The target is a response regulatory domain-containing protein from Chloroflexota, possibly a single domain of it: MENYPRNAVLIYCKYDDTLGEAQSVLEKTGYIVSVACTFDGAMDLIRSTDFHYVLIDESVESVDQKYLVSESRRCNPDAAVILFNAVESILTRFRHARS
The binder is a nanobody, numbered straight along the chain as shown, and it starts as: QVQLVESGGGLVQAGGSLRLSCAASGNSFRILHMGWYRQTPGSQRELVATIGGVGSPNAGNTNYVDSVKGRFTISGDNAKNTVYLQMSSLKPEDTAVYYCNLLVADEGTYVLNDYWGQGTQVTVSS
Every structure, contact and outcome described here is a structure prediction model's view of the interface, not a laboratory result.

If the A105V variant of the starting nanobody were made, would it lose grip on the target?

No, its predicted grip would tighten. Residue 105 is in CDR3, where the starting alanine only brushes the target's L83, a strand residue. V105 packs against it properly, probably because a larger nonpolar side chain covers leucine better. Elsewhere, the binder's Y110 also reaches the target's H96 and D114 adds an H-bond to S70, while N58 lets go of E61. A105V is carried forward, so this design becomes the parent, the best so far, against which the next step is judged.

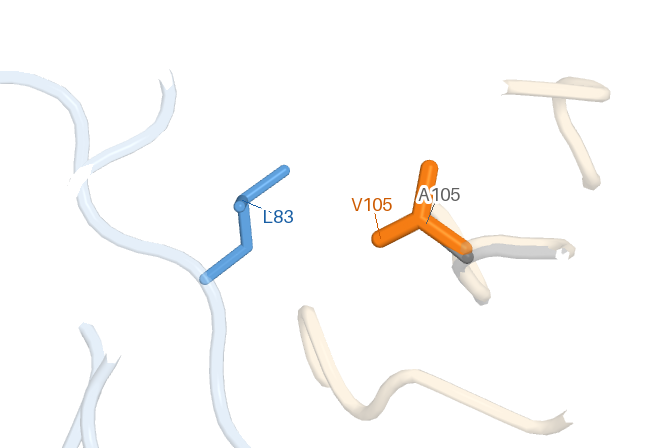
The A105V swap beside the target's L83, with the old side chain in gray, the new one in orange and the target in blue. Each close-up shows one of several predicted models, with close polar atoms joined by dashes; a bond that most other predictions lack is treated as absent in the text.

Is the T109I/L112M/D114S variant, with three CDR3 swaps, predicted to bind the target more strongly?

No, it appears to bind far more weakly, and the parent stays. In the parent, T109 grazes the target's R93, H96 and A97. L112 packs on V69, V81 and L83, with backbone H-bonds to R73 and V81, and D114 forms a salt bridge with K66 and an H-bond to S70. The variant has no reliable predicted placement, so there are no new contacts to compare. Losing the negative charge opposite K66 may contribute, but three swaps made together can't be told apart.

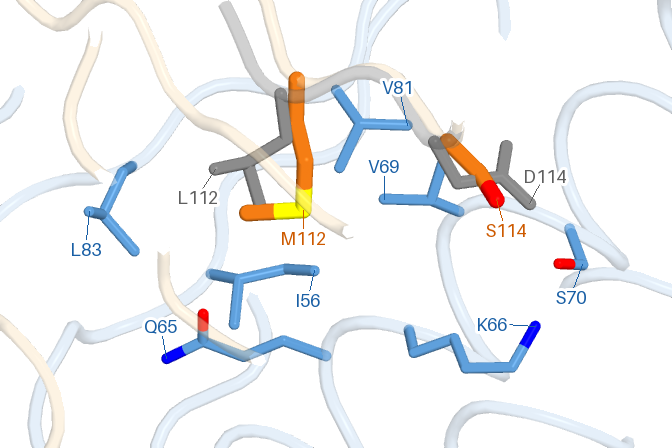
L112M and D114S, laid onto the earlier design's pose, near the target's I56, Q65, K66, V69, S70, V81 and L83.

Tell me whether H33T leaves the binder binding the target better or worse than the parent.

Much worse, by prediction, so H33 stays. This CDR1 histidine H-bonds to the target's S62 and packs on S62, V63 and K66, all on one helix. T33 does little more than graze S62, probably because its side chain is too small to cover the same surface. Neighboring contacts go too: L32's backbone H-bond to S62, P57's packing on S59, and N58's H-bond to the backbone of S62.

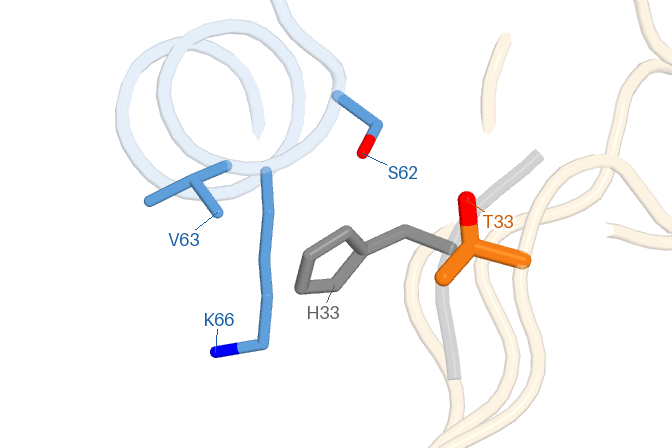
The H33T swap near the target's S62, V63 and K66.

Is it true that N101E/Y110W, a pair of CDR3 swaps, would leave binding to the target unaffected?

No, predicted binding would drop, and the parent is kept. N101 H-bonds to the target's K66; E101 packs on K66 without that bond. W110 keeps the backbone pairing with L83 and the packing on R93, but loses H96. The binder's Y37 gains an H-bond to K66, while D114 loses its salt bridge there. That lost charge pairing may matter, though the step doesn't show which swap is responsible.

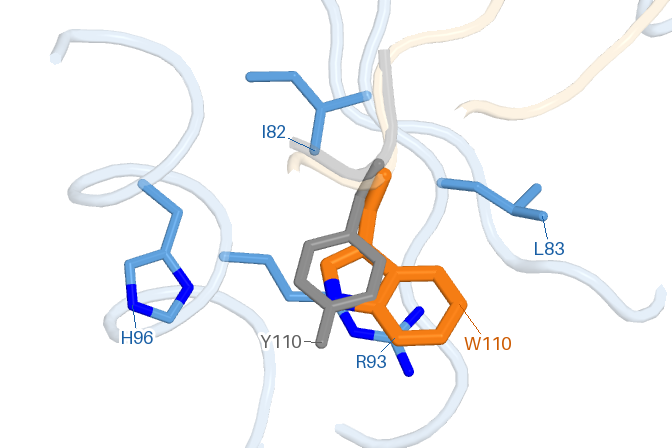
The Y110W swap near the target's I82, L83, R93 and H96.

If the L103D variant were made, would it lose grip on the target?

Yes, its predicted grip would loosen severely, so L103 remains. In the parent, this CDR3 leucine packs on the target's Q65, K66 and V69. With D103 the model finds no dependable placement for the binder. K66 might seem to invite an acid, but a small charged group is a poor stand-in for a nonpolar side chain resting partly on V69, which is a likely reason for the loss.

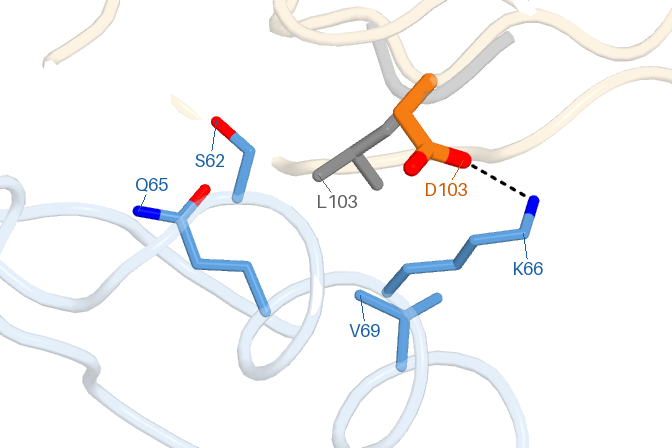
The L103D swap near the target's S62, Q65, K66 and V69.

Is the L32Q/L112M/N113E variant, with one swap in CDR1 and two in CDR3, predicted to bind the target more strongly?

Yes, it appears to bind more strongly, and all three swaps enter the new parent. Q32 H-bonds to the target's Q65, replacing L32's backbone H-bond to S62. M112 keeps L112's packing on V69, V81 and L83 and its backbone pairing with V81, and adds Q65, but gives up the backbone H-bond to R73. E113 turns N113's H-bond with R73 into a salt bridge. Pairing opposite charges there plausibly helps, yet the gain belongs to the trio, not to any one swap.

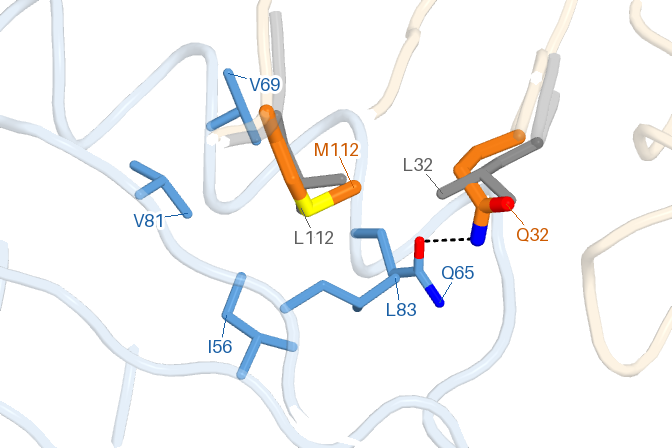
L32Q and L112M near the target's I56, Q65, V69, V81 and L83.

Tell me whether D114R leaves the binder binding the target better or worse than the parent.

Much worse, the prediction says, so D114 is retained. This CDR3 aspartate holds the target's K66 through a salt bridge and H-bonds to S70. R114 reverses the charge, and the predicted complex no longer has a trustworthy arrangement. The likely reason is simple: arginine and lysine are both positive and repel each other.

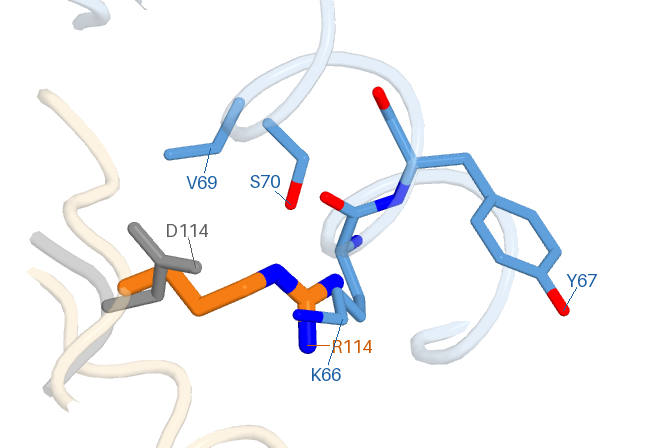
The D114R swap, laid onto the earlier design's pose, near the target's K66, Y67, V69 and S70.

Is it true that Y110Q would leave binding to the target unaffected?

Yes, it is essentially unaffected in the prediction, and the parent keeps Y110. The tyrosine, in CDR3, packs on the target's R93 and H96, and Q110 drops both. What survives is the backbone pairing with L83, which doesn't rely on the side chain and may be why the change is tolerated. T109 gains a backbone H-bond to R93, while V105 loses its packing on L83 and V111 its packing on A97.

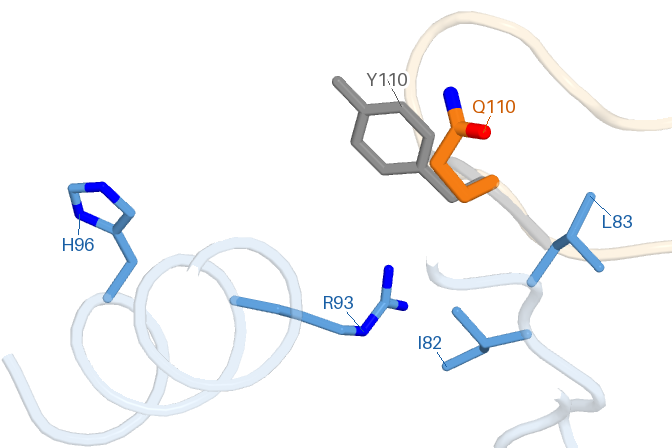
The Y110Q swap near the target's I82, L83, R93 and H96.

If the Q32L/H33T/E113D variant were made, would it lose grip on the target?

Yes, its predicted grip would loosen greatly, and the parent stands. L32 trades Q32's H-bond to the target's Q65 for packing on L83. T33 touches only S62, without the histidine's H-bond or its reach to V63 and K66. D113 preserves the salt bridge with R73. The binder's N58 and P57 pick up contacts around E58, V60 and E61, but N58 loses its H-bond to the backbone of S62, and N101 its H-bond to K66. H33T was damaging alone in an earlier parent, so it is a reasonable suspect, not a proven one.

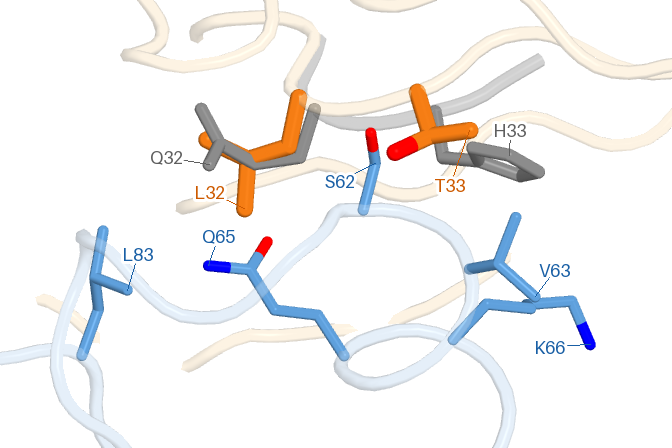
Q32L and H33T near the target's S62, V63, Q65, K66 and L83.

Is the V54D/M112L variant, with one swap in CDR2 and one in CDR3, predicted to bind the target more strongly?

Yes, it appears to bind more strongly, and both swaps pass into the new parent. Residue 54 has no steady contact with the target before or after. Position 112 returns to its original leucine, which regains the backbone H-bond to the target's R73 and gives up packing on Q65; V69, V81 and L83 stay covered. Meanwhile P57 loses S59, and N58 loses its H-bonds to S62. This mixed exchange doesn't clearly explain the gain, and the two swaps aren't separated.

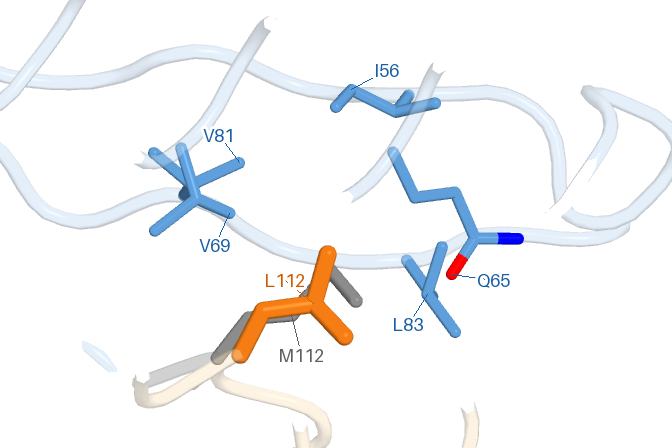
The M112L swap near the target's I56, Q65, V69, V81 and L83.

Tell me whether L103D/V111T, both in CDR3, leaves the binder binding the target better or worse than the parent.

Far worse, as predicted, so neither swap is kept. D103 still packs on the target's K66 but abandons Q65 and V69. T111 only skims V81, I82 and A97, where V111 packs on A97. L112 gains contact with Q65, which evidently doesn't compensate. L103D alone did similar harm in an earlier parent, consistent with a need for a nonpolar side chain there; the share due to V111T is unknown.

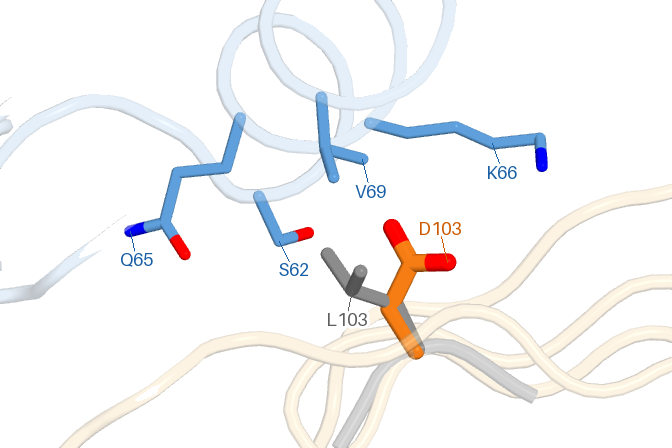
The L103D swap near the target's S62, Q65, K66 and V69.

Is it true that Q32M/V111W would leave binding to the target unaffected?

No, predicted binding would drop, and the parent is unchanged. M32, in CDR1, loses Q32's H-bond to the target's Q65 and its packing on L83, gaining a backbone H-bond to S62. In CDR3, W111 spreads over A80, I82, H96, A97 and R98 and H-bonds to the backbone of R93, where V111 packs on A97 alone. On contacts, the tryptophan looks like a gain, so they don't explain the weaker result.

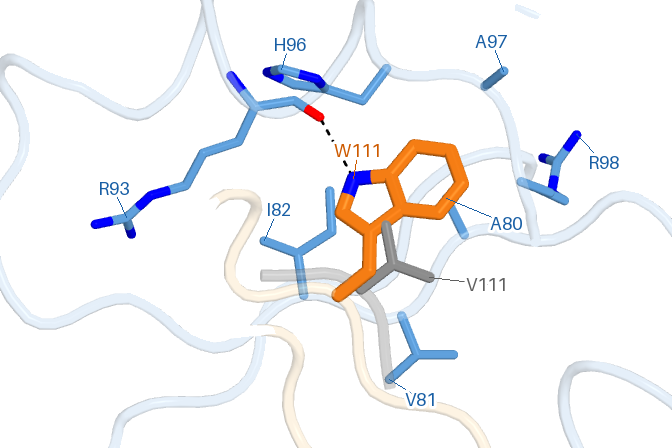
The V111W swap near the target's A80, V81, I82, R93, H96, A97 and R98.

If the G53P/N101F/Y110W variant were made, would it lose grip on the target?

Yes, its predicted grip would loosen dramatically, so the parent remains. In CDR2, P53 grazes the target's S62 just as G53 does. In CDR3, F101 packs on K66 but can't replace the H-bond from N101's polar side chain. W110 shifts from R93 to E58, L83, F84 and N85 while keeping its backbone pairing with L83. The lost H-bond may contribute, but the three swaps can't be disentangled.

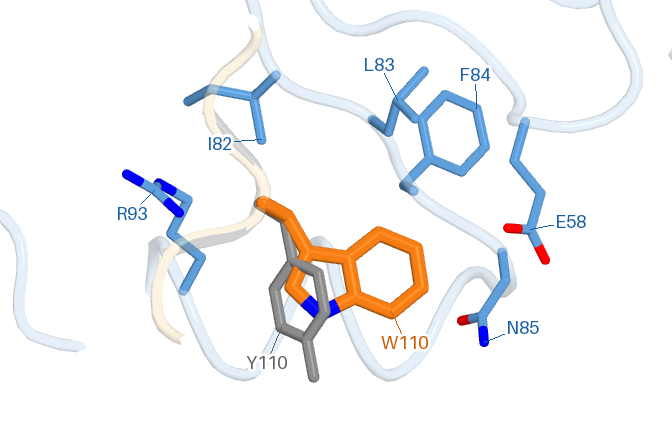
The Y110W swap near the target's E58, I82, L83, F84, N85 and R93.

Is the D114Y variant predicted to bind the target more strongly?

No, it appears to bind more weakly, and D114 stays in the parent. Y114 packs on the target's V69 and S70, but the salt bridge with K66 is gone. Y37 gains an H-bond to K66, while N101 loses its own, and L112 loses its backbone H-bond to R73. A neutral aromatic ring probably can't make up for the missing negative charge.

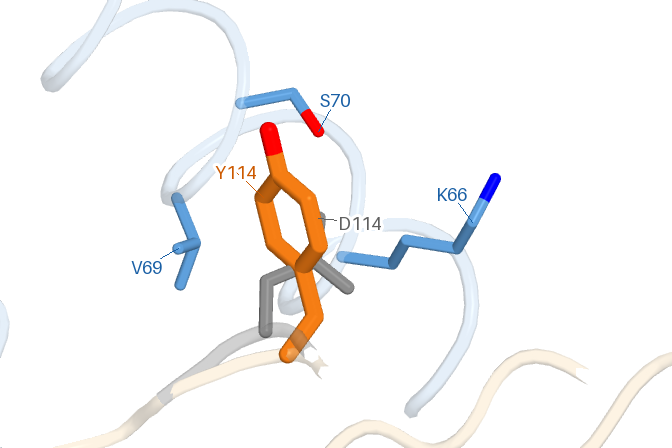
The D114Y swap near the target's K66, V69 and S70.

Tell me whether H33S/V105I/L112I leaves the binder binding the target better or worse than the parent.

Far worse in the prediction, so all three are dropped. S33 barely meets the target's S62, losing the histidine's H-bond and its packing on V63 and K66. I105 packs on L83 as V105 does. I112 keeps V69, V81, L83 and the backbone pairing with V81, but loses the backbone H-bond to R73. The biggest contact loss is at 33, where a small side chain probably covers too little, though the step doesn't isolate it.

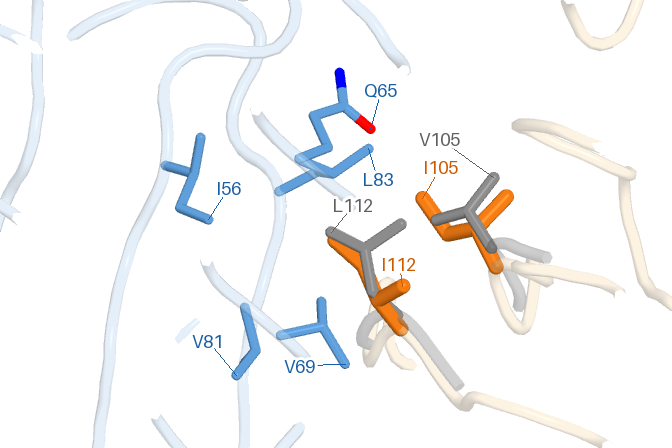
V105I and L112I near the target's I56, Q65, V69, V81 and L83.

Is it true that L103F/Y110F/V111T, all in CDR3, would leave binding to the target unaffected?

No, predicted binding would drop sharply, and the parent holds. F103 packs on the same target residues as L103: Q65, K66 and V69. F110 keeps the backbone pairing with L83 but loses R93, and T111 swaps V111's packing on A97 for faint touches on R73, V81 and I82. These modest losses don't account for so large a fall, and no single swap can be blamed.

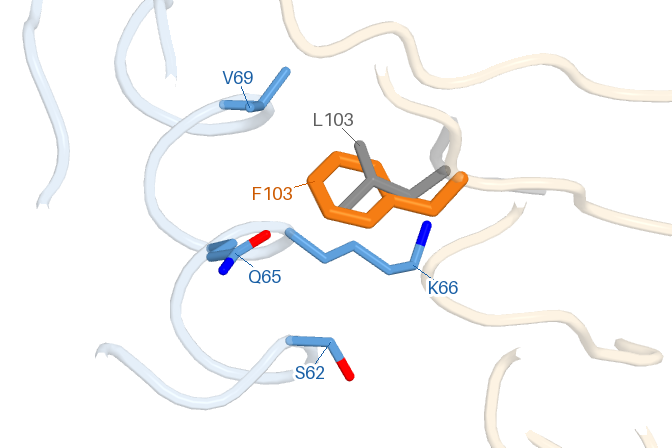
The L103F swap near the target's S62, Q65, K66 and V69.

If the Y110V/D114F variant were made, would it lose grip on the target?

Yes, its predicted grip would loosen drastically, and the parent is kept. Y110 pairs with the target's L83 through its backbone and packs on R93, while D114 forms the salt bridge with K66. With V110 and F114, the model gives no pose worth reading for contacts. Removing the negative charge opposite K66 is a plausible cause, but the swaps were made together.

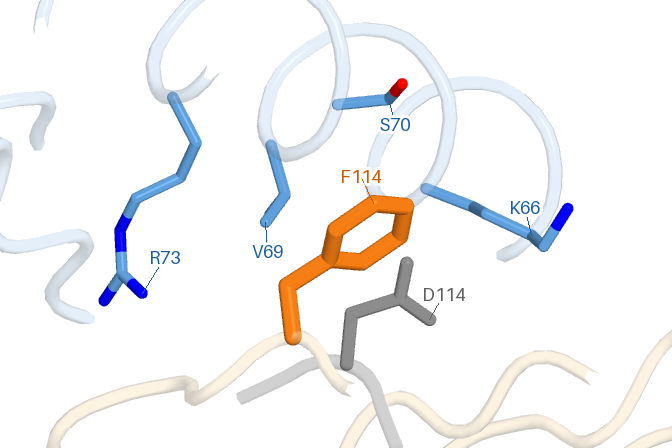
The D114F swap near the target's K66, V69, S70 and R73.

Which design stands as the overall best? It is the parent formed at the V54D/M112L step. It differs from the start by L32Q, V54D, A105V and N113E, and is predicted to bind far better than the start: QVQLVESGGGLVQAGGSLRLSCAASGNSFRIQHMGWYRQTPGSQRELVATIGGDGSPNAGNTNYVDSVKGRFTISGDNAKNTVYLQMSSLKPEDTAVYYCNLLVVDEGTYVLEDYWGQGTQVTVSS

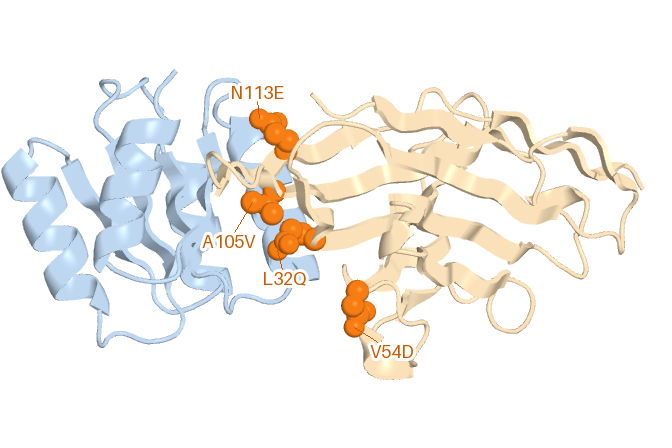
The whole final complex, with the target in pale blue, the binder in pale orange and the side chains that differ from the start as orange spheres.

What, then, does this target want from a binder? The predictions favor a CDR3 that combines nonpolar packing with well-placed negative charge, supported by CDR1.

The clearest demands come from swaps tested alone. Position 114 wants an acid facing the target's K66: arginine is far worse and tyrosine worse, and serine and phenylalanine fail in combinations. Position 103 wants a nonpolar side chain over Q65, K66 and V69; aspartate fails, while phenylalanine remains unresolved. Position 33 favors histidine, which reaches S62, V63 and K66 where threonine falls short; serine fares badly in company. At 105, valine covers L83 better than alanine does.

Other lessons are less certain. Position 112 suits leucine or methionine against V69, V81 and L83, since both occur in improved designs. Glutamate at 113, paired with R73, and glutamine at 32, near Q65, arrived together in a gain, so their separate worth is unknown. So is that of aspartate at 54, which has no steady contact. Asparagine at 101 offers K66 an H-bond, and its replacements appear only in weaker combinations. Valine at 111 sits on A97, and neither threonine nor tryptophan has improved on it in combination. Position 110 tolerates glutamine, perhaps because its backbone pairing with L83 persists.

What to avoid is a positive charge facing K66, an acid in place of L103, and a small side chain in place of H33. Nor should added contacts be taken as proof of stronger binding: the broad tryptophan at 111 came with a weaker prediction.